The target is coenzyme PQQ synthesis protein D (PqqD) from Actinokineospora.

Target sequence: MSVSLRAEVSMATSALGAVLLDERTGKYWQLNRSGKQVLETLLAGGTLPDVVAAVTSVYRADPDTVAADAEDLVAHLLSSGLITR

Starting nanobody, numbered sequentially along the chain: QVQLQESGGGLVQAGGSLRLSCTASGRTFSSLVMGWFRQAPGKEREFVATVSRSGSSTDYADSVKGRFTISRDNAKNTVYLQMNSLKPEDTAVYYCAATKNPFLLNEPFFKYWGQGTQVTVSS

A model of the two together, with the target as the first chain:
């Protein structure tokens, strides 16, 4: 599951996690700390198992649930035009 | 499908406390991240707090951190917002909201919304 930010999208670290800004529209997306971890792992070339390992090392969560949630986040960011494969 | 109903709003003096409740219909409550948003007159709706599915993780807006506490009781399908040390600036309609997405905090990702409950903090 390899992804990249689209060229007009910027990502900034915040106290709550991260913000994705679509510079063409001015819309923004506030990720919490676990969402930031998911996205950063994928942007660094990580796989879904890498995401699951990273999240479950910090949070008490079911690995299958984390995998499904990460896929849902990716699908949403793709459909919103924020990332590409 | 989830329906949310807030209660517990009202008029309170500055420095006072109030506890909001939000009861959800349906058997999917424990699969939802729950949150509170508020909207003051003439302003955009803003994030207040979220609580994870299990209740083990919370996030707060800087303006309420240390004063407000979000919690949930999955057996009662209820989320709470304990508001202490209230200020006139906390006056707003408070909305309960829910999302299946555990990673996003801003308003467009919360799919389920209550009708709101008015909180008025007098000076």
């Amino acid at each position: 599951m390899s992804v990249s930010l689209r060229a007009e999208v910027s990502m900034a670290t915040s106290a709550l996690g991260a913000v994705l800004l679509d510079e063409r529209t001015g819309k923004y997306w506030q990720l919490n700390r676990s969402g930031k971890q998911v996205l950063e792992t994928l942007l660094a070339g990580g796989t879904l198992p890498d995401v699951v390992a990273a999240v479950t090392s910090v949070y008490r969560a079911d690995p299958d649930t984390v995998a499904a949630d990460a896929e849902d986040l990716v699908a949403h960011l793709l459909s919103s035009g924020l990332i590409t494969r | 499908q989830v329906q949310l109903q807030e209660s517990g709003g009202g008029l309170v003096q500055a420095g006072g406390s109030l506890r909001l409740s939000c009861t959800a219909s349906g058997r999917t409550f424990s699969s939802l991240v729950m949150g509170w948003f508020r909207q003051a007159p003439g302003k955009e709706r803003e994030f207040v707090a979220t609580v994870s599915r299990s209740g083990s993780s919370t996030d707060y807006a800087d303006s309420v951190k240390g004063r407000f506490t979000i919690s949930r009781d999955n057996a009662k399908n209820t989320v709470y917002l304990q508001m202490n040390s209230l200020k006139p600036e906390d006056t707003a309609v408070y909305y309960c909201a829910a999302t299946k997405n555990p990673f996003l905090l801003n308003e467009p990702f919360f799919k389920y919304w209550g009708q709101g409950t008015q909180v008025t903090v007098s000076s």

All structures and outcomes here are computed predictions, untested by experiment.

What happens when the nanobody takes R53Y/F103I, one replacement in CDR2 and one in CDR3?

Prediction: The modelled interface deteriorates. In the parent, meaning the best design so far, R53 forms a salt bridge with target D69. Binder F103 makes a backbone hydrogen bond with target N32 and rests against S34, G35, V38, D69 and L73. The mutant gives up both the charge and the ring at 103, and it cannot be placed reliably on the target. Either loss could be responsible.

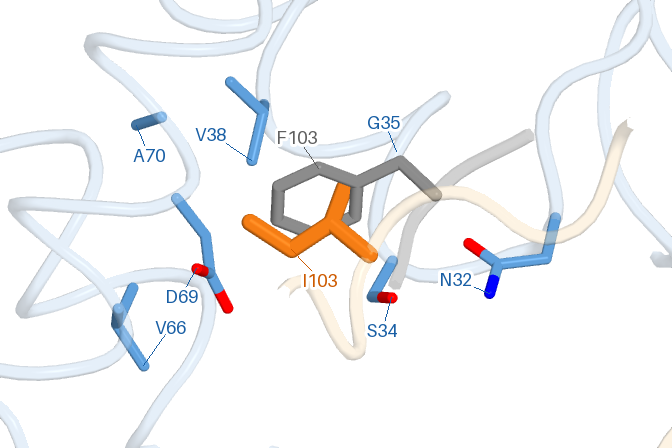
F103I, with the old side chain in gray, the new one in orange and target residues including N32, V38 and D69 in blue. These views use one predicted model apiece and draw its polar contacts as dashes; the description keeps to bonds found in a majority of the models.

How does the CDR3 pair L105I/F109R fare?

Prediction: It comes out behind. The parent's L105 lies against target L16, Q30 and N32 and pairs its backbone with that of Q30, while binder F109 meets target W29 and H76. The mutant's position is uncertain. Isoleucine branches closer to the backbone and arginine puts a charge in place of an aromatic ring, so either may disturb the fit.

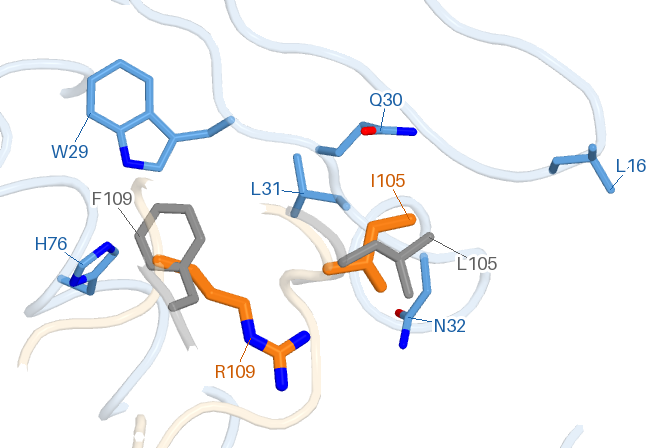
L105I/F109R with target L16, W29, Q30, N32 and H76.

What is the effect of N101D/F103L, also in CDR3?

Prediction: Computed binding goes down. Binder N101 has no lasting contact to lose, whereas F103 sits against the target's helices. No dependable arrangement emerges for the mutant. Leucine may fill the ring's space poorly, and aspartate may be unwelcome near the acidic helix carrying target D69 and D72.

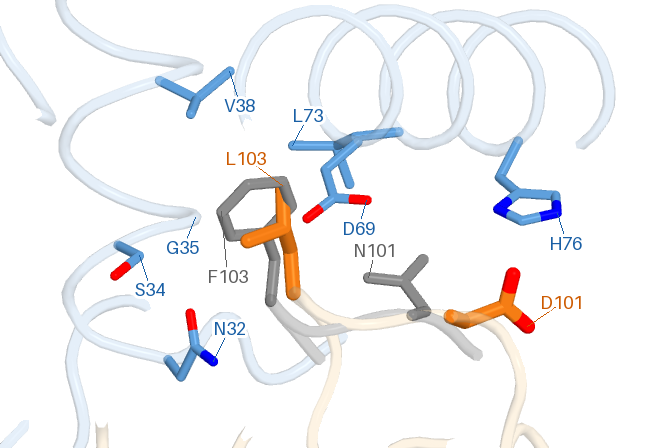
N101D/F103L with target N32, V38, D69, L73 and H76.

What if the pair is F103L/N106G?

Prediction: The predicted effect is negative. In the parent, CDR3 residue N106 hydrogen-bonds to the backbone of target Y28 and Q30 and lies along that strand, including W29. Glycine removes this side chain while leucine alters the helix contact at binder position 103. The complex is poorly defined, and the two effects cannot be separated here.

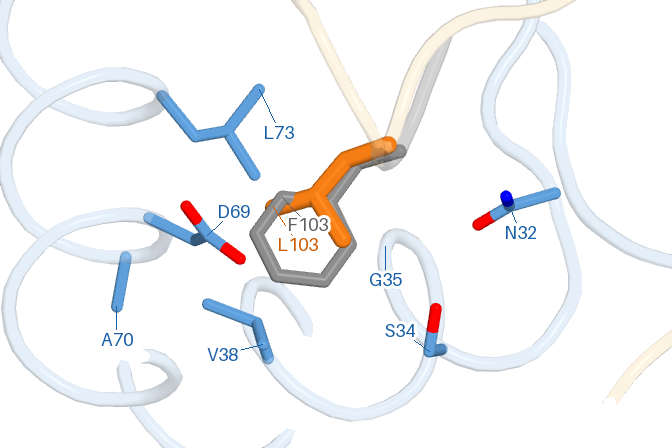
F103L among target N32, S34, G35, V38, D69 and L73.

What does N106G do alone?

Prediction: It is computed to be unfavorable. This single replacement is enough to leave the nanobody without a well-defined position. Glycine has no side-chain amide to offer the backbone of target Y28 and Q30, and it makes a loop more flexible, so asparagine probably helps fasten CDR3 to the strand.

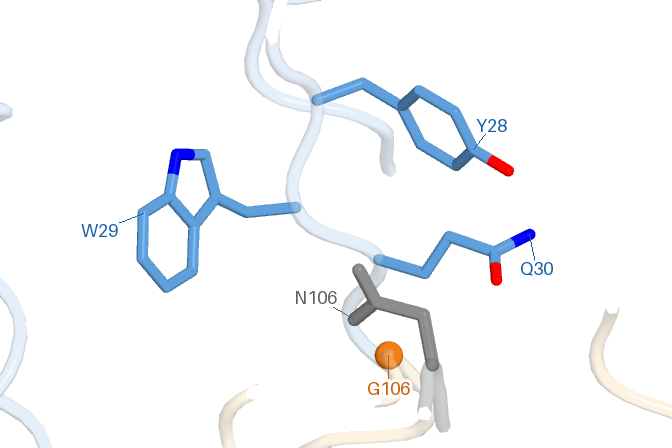
N106G beside target Y28, W29 and Q30.

How does the middle of CDR3 respond to L104R/L105S?

Prediction: The mutant comes out behind the parent. Binder L104 originally touches target W29 and L31, and its neighbor L105 covers target L16, Q30 and N32. A charged residue and a small polar one probably replace this nonpolar packing poorly, although the mutant's placement is too uncertain to show new contacts.

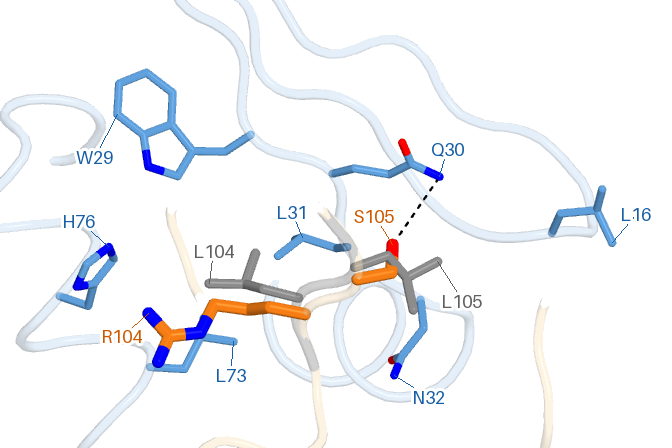
L104R/L105S with target L16, W29, Q30, L31 and N32.

What follows from F103L/N106F?

Prediction: The modelled interface deteriorates. The binder loses the ring facing target V38 and L73 and gains one at 106, where its side chain cannot reproduce asparagine's hydrogen bonds to the target strand. No convincing complex results, which suggests that added bulk at 106 does not make up for the losses.

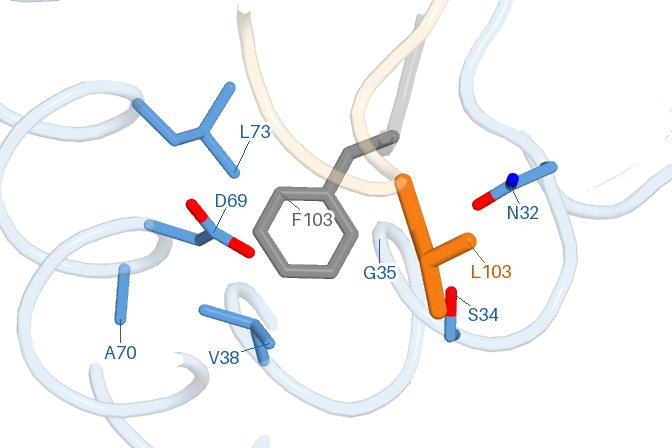
F103L, overlaid on the parent's pose, with target N32, V38, D69 and L73.

Does K111L, near the end of CDR3, change anything?

Prediction: Computed binding goes up, and this mutant becomes the parent. Neither lysine nor leucine keeps a contact with the target, so direct contacts do not explain the gain. An effect on the loop's shape or charge is possible.

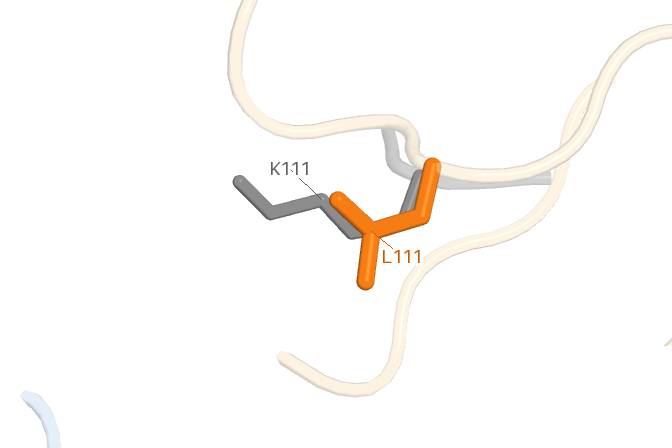
K111L, with no target residue near enough to be drawn.

With K111L in place, how does L105Q/N106I compare?

Prediction: The predicted effect is strongly negative. In this parent, L105 contacts target Q30 and N32, and binder N106 bonds to the backbone of target Y28 and Q30. The replacements make the nonpolar position polar and the polar one nonpolar. That reversal plausibly spoils the match to the strand, and the mutant finds no reliable position.

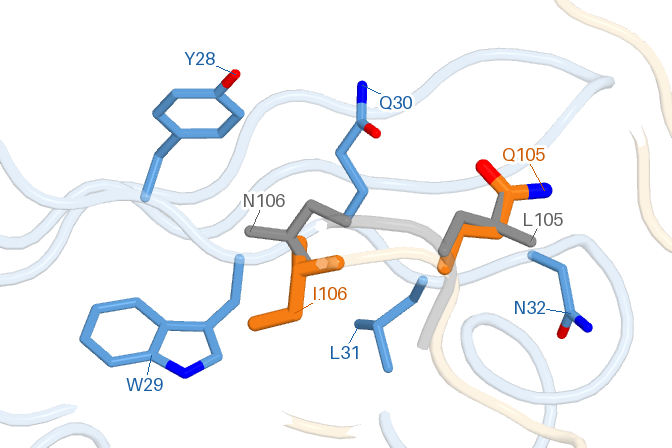
L105Q/N106I along target Y28, W29, Q30, L31 and N32.

What happens when F103V/L104F shifts the phenylalanine one position along CDR3?

Prediction: Computed binding goes down sharply. The parent's F103 reaches target G35, V38 and D69, among others, while binder L104 fits against target W29, L31 and L73. Valine may be too small for the first site and phenylalanine too large for the second, but the mutant's arrangement is too doubtful to tell.

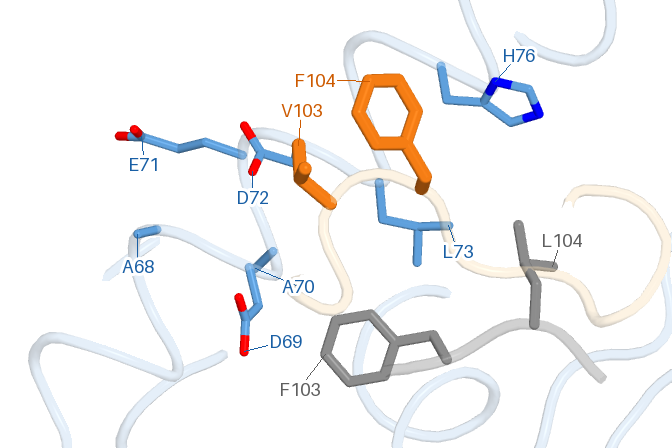
F103V/L104F, overlaid on the parent's pose, with target D69, D72, L73 and H76.

What does S57N do in CDR2?

Prediction: The modelled interface improves, and S57N is carried forward. Serine only grazes target R33. The longer asparagine rests against target Y59 and hydrogen-bonds to the backbone of R60, which probably gives CDR2 a firmer hold on this target loop.

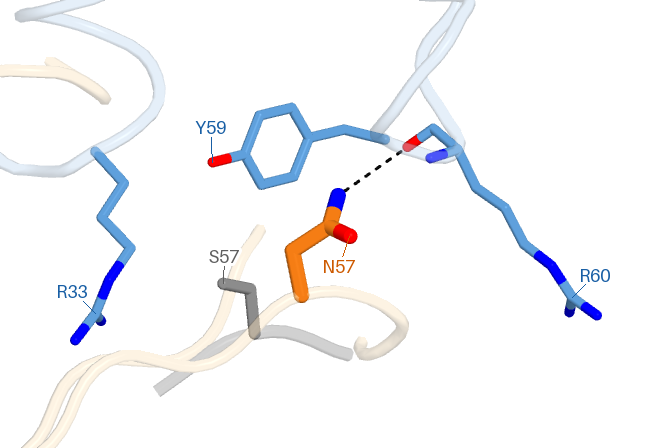
S57N with target R33, Y59 and R60.

How does L104V/P108R in CDR3 compare with this parent?

Prediction: It comes out far ahead, and both replacements are kept. Where leucine lay against target W29, L31 and L73, the smaller valine makes only glancing contact. Binder P108 had no consistent partner, but arginine there hydrogen-bonds to the backbone of target Y28. The extra bond to the strand, release of proline's backbone constraint or reduced crowding at 104 could each contribute, so neither replacement can take sole credit.

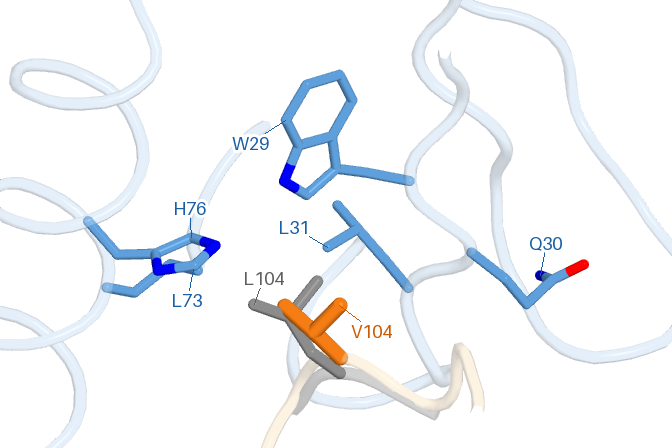
L104V near target W29, Q30, L31, L73 and H76.

What if R108E reverses the charge at that new arginine?

Prediction: The reversal is computed to be unfavorable. Glutamate's side chain cannot donate a hydrogen bond to the backbone of target Y28, and it finds no other stable contact. Binder N106 also loses its packing against target Q30. Arginine thus appears to support the strand contact, and it stays.

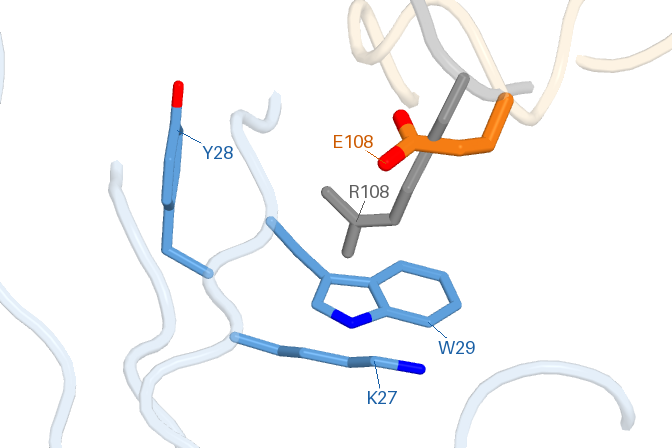
R108E beside target K27, Y28 and W29.

What is the effect of trimming a CDR3 side chain with N101A?

Prediction: The modelled interface deteriorates greatly. Asparagine merely brushes target H76 and alanine holds no contact, but changes spread well beyond this site. Binder P102 loses its backbone hydrogen bond to target N32, and binder N57 trades its bond to target R60 for one to S34. Binder R53 and P102 also pick up contacts with target D72. Residue 101 may therefore help set how the loops sit, and the new contacts do not compensate.

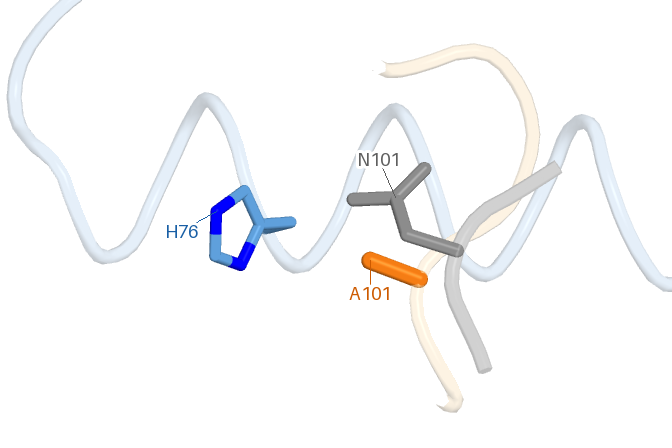
N101A next to target H76.

How does the parent respond to F103D/N106Y?

Prediction: The mutant falls far behind in the prediction. Aspartate puts a negative charge where the ring lay against target V38, L73 and the acidic D69. Tyrosine puts a bulky ring where a compact amide bonded to the target strand. Both are plausible mismatches, and no trustworthy placement is found.

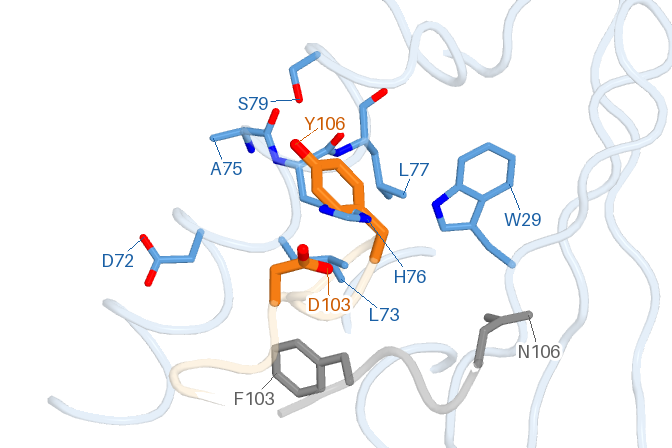
F103D/N106Y, overlaid on the parent's pose, with target W29, D72, L73 and H76.

What does N101K/F103Y bring?

Prediction: The predicted effect is positive, making this mutant the parent. Unlike the lightly touching asparagine, K101 forms a salt bridge with target D72 and lies against H76. Binder Y103 preserves phenylalanine's backbone bond to target N32 and its helix contacts, while binder V104 now settles against target H76. The charge pair is an appealing explanation, though neither replacement is tested alone.

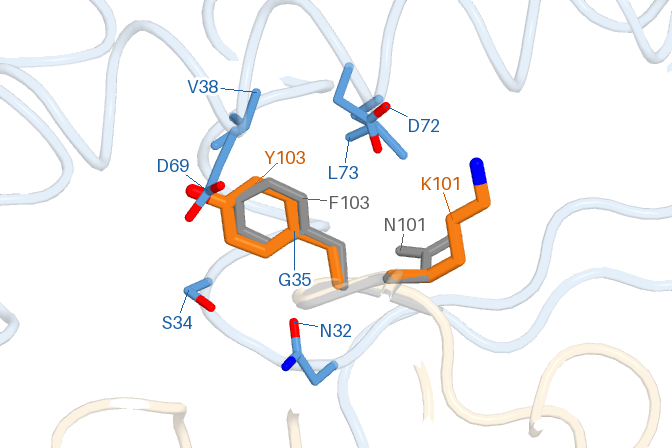
N101K/F103Y with target N32, V38, D69, D72 and L73.

How does L105V/F109Y fare in this CDR3?

Prediction: Computed binding goes down steeply. Valine keeps the backbone bond and contact with target Q30 but no longer reaches L16 or N32. Tyrosine retains the packing against target W29 and H76 and adds hydrogen bonds to both. Elsewhere, binder F47, N57 and D59 lose their respective contacts with target L16, R60 and N32, while binder N57, T58 and K65 find new ones with target S34, R33 and L16. This suggests a shift of the nanobody, which either replacement could cause. New hydrogen bonds alone do not guarantee a better design.

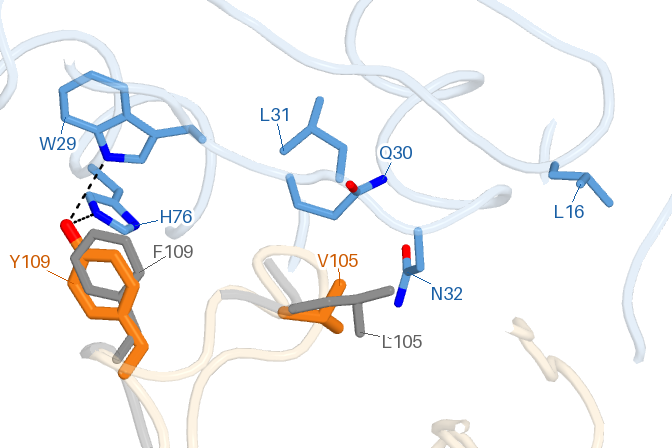
L105V/F109Y with target L16, W29, Q30, N32 and H76.

What happens with N106S, which substitutes a shorter polar side chain?

Prediction: It is computed to be highly unfavorable. Serine still bonds to the backbone of target Q30 but loses asparagine's bond to Y28 and its packing against W29 and Q30. Binder D59 also parts from target N32, and binder V104 from target H76, although binder L105 gains contact with target L31. Polarity seems insufficient without the reach to bridge two points on the strand.

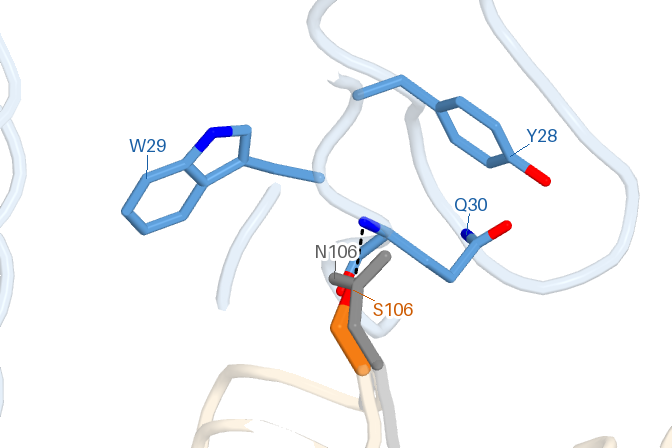
N106S beside target Y28, W29 and Q30.

The best design overall carries S57N/N101K/F103Y/L104V/P108R/K111L. It comes out far ahead of the starting nanobody in the prediction, and its interface is modelled with confidence.

Final sequence: QVQLQESGGGLVQAGGSLRLSCTASGRTFSSLVMGWFRQAPGKEREFVATVSRSGSNTDYADSVKGRFTISRDNAKNTVYLQMNSLKPEDTAVYYCAATKKPYVLNERFFLYWGQGTQVTVSS

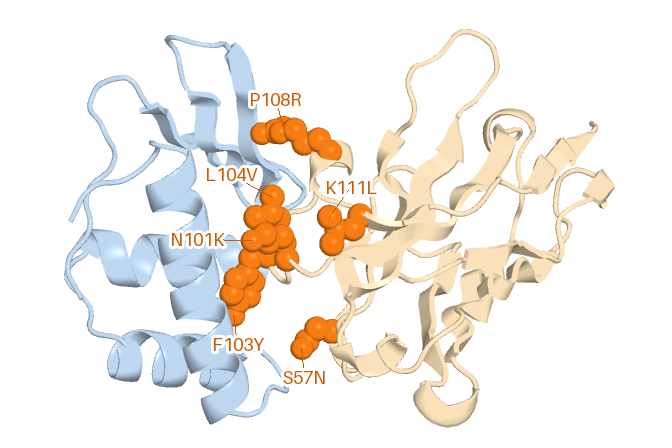
The whole final complex, with the target in pale blue, the binder in pale orange and the side chains that differ from the start as orange spheres.

Against this target, the predictions favor a CDR3 that hydrogen-bonds along the stretch from Y28 to N32 while packing against the neighboring helices. On the binder, that means an aromatic ring at 103, leucine at 105 and asparagine at 106, with phenylalanine retained at 109 against target W29 and H76. Valine at 104 is favored together with arginine at 108, and lysine at 101, facing target D72, together with tyrosine at 103. In CDR2, asparagine at 57 adds a hold on the target's Y59 and R60 loop, and binder R53 keeps its pairing with target D69. Leucine at 111 helps without an evident contact.

The predictions argue most directly against glycine or serine at binder position 106, alanine at 101 and glutamate at 108. They also discourage nonaromatic residues at 103, large or charged ones at 104 and departures from L105 or F109, though that evidence comes only from paired replacements.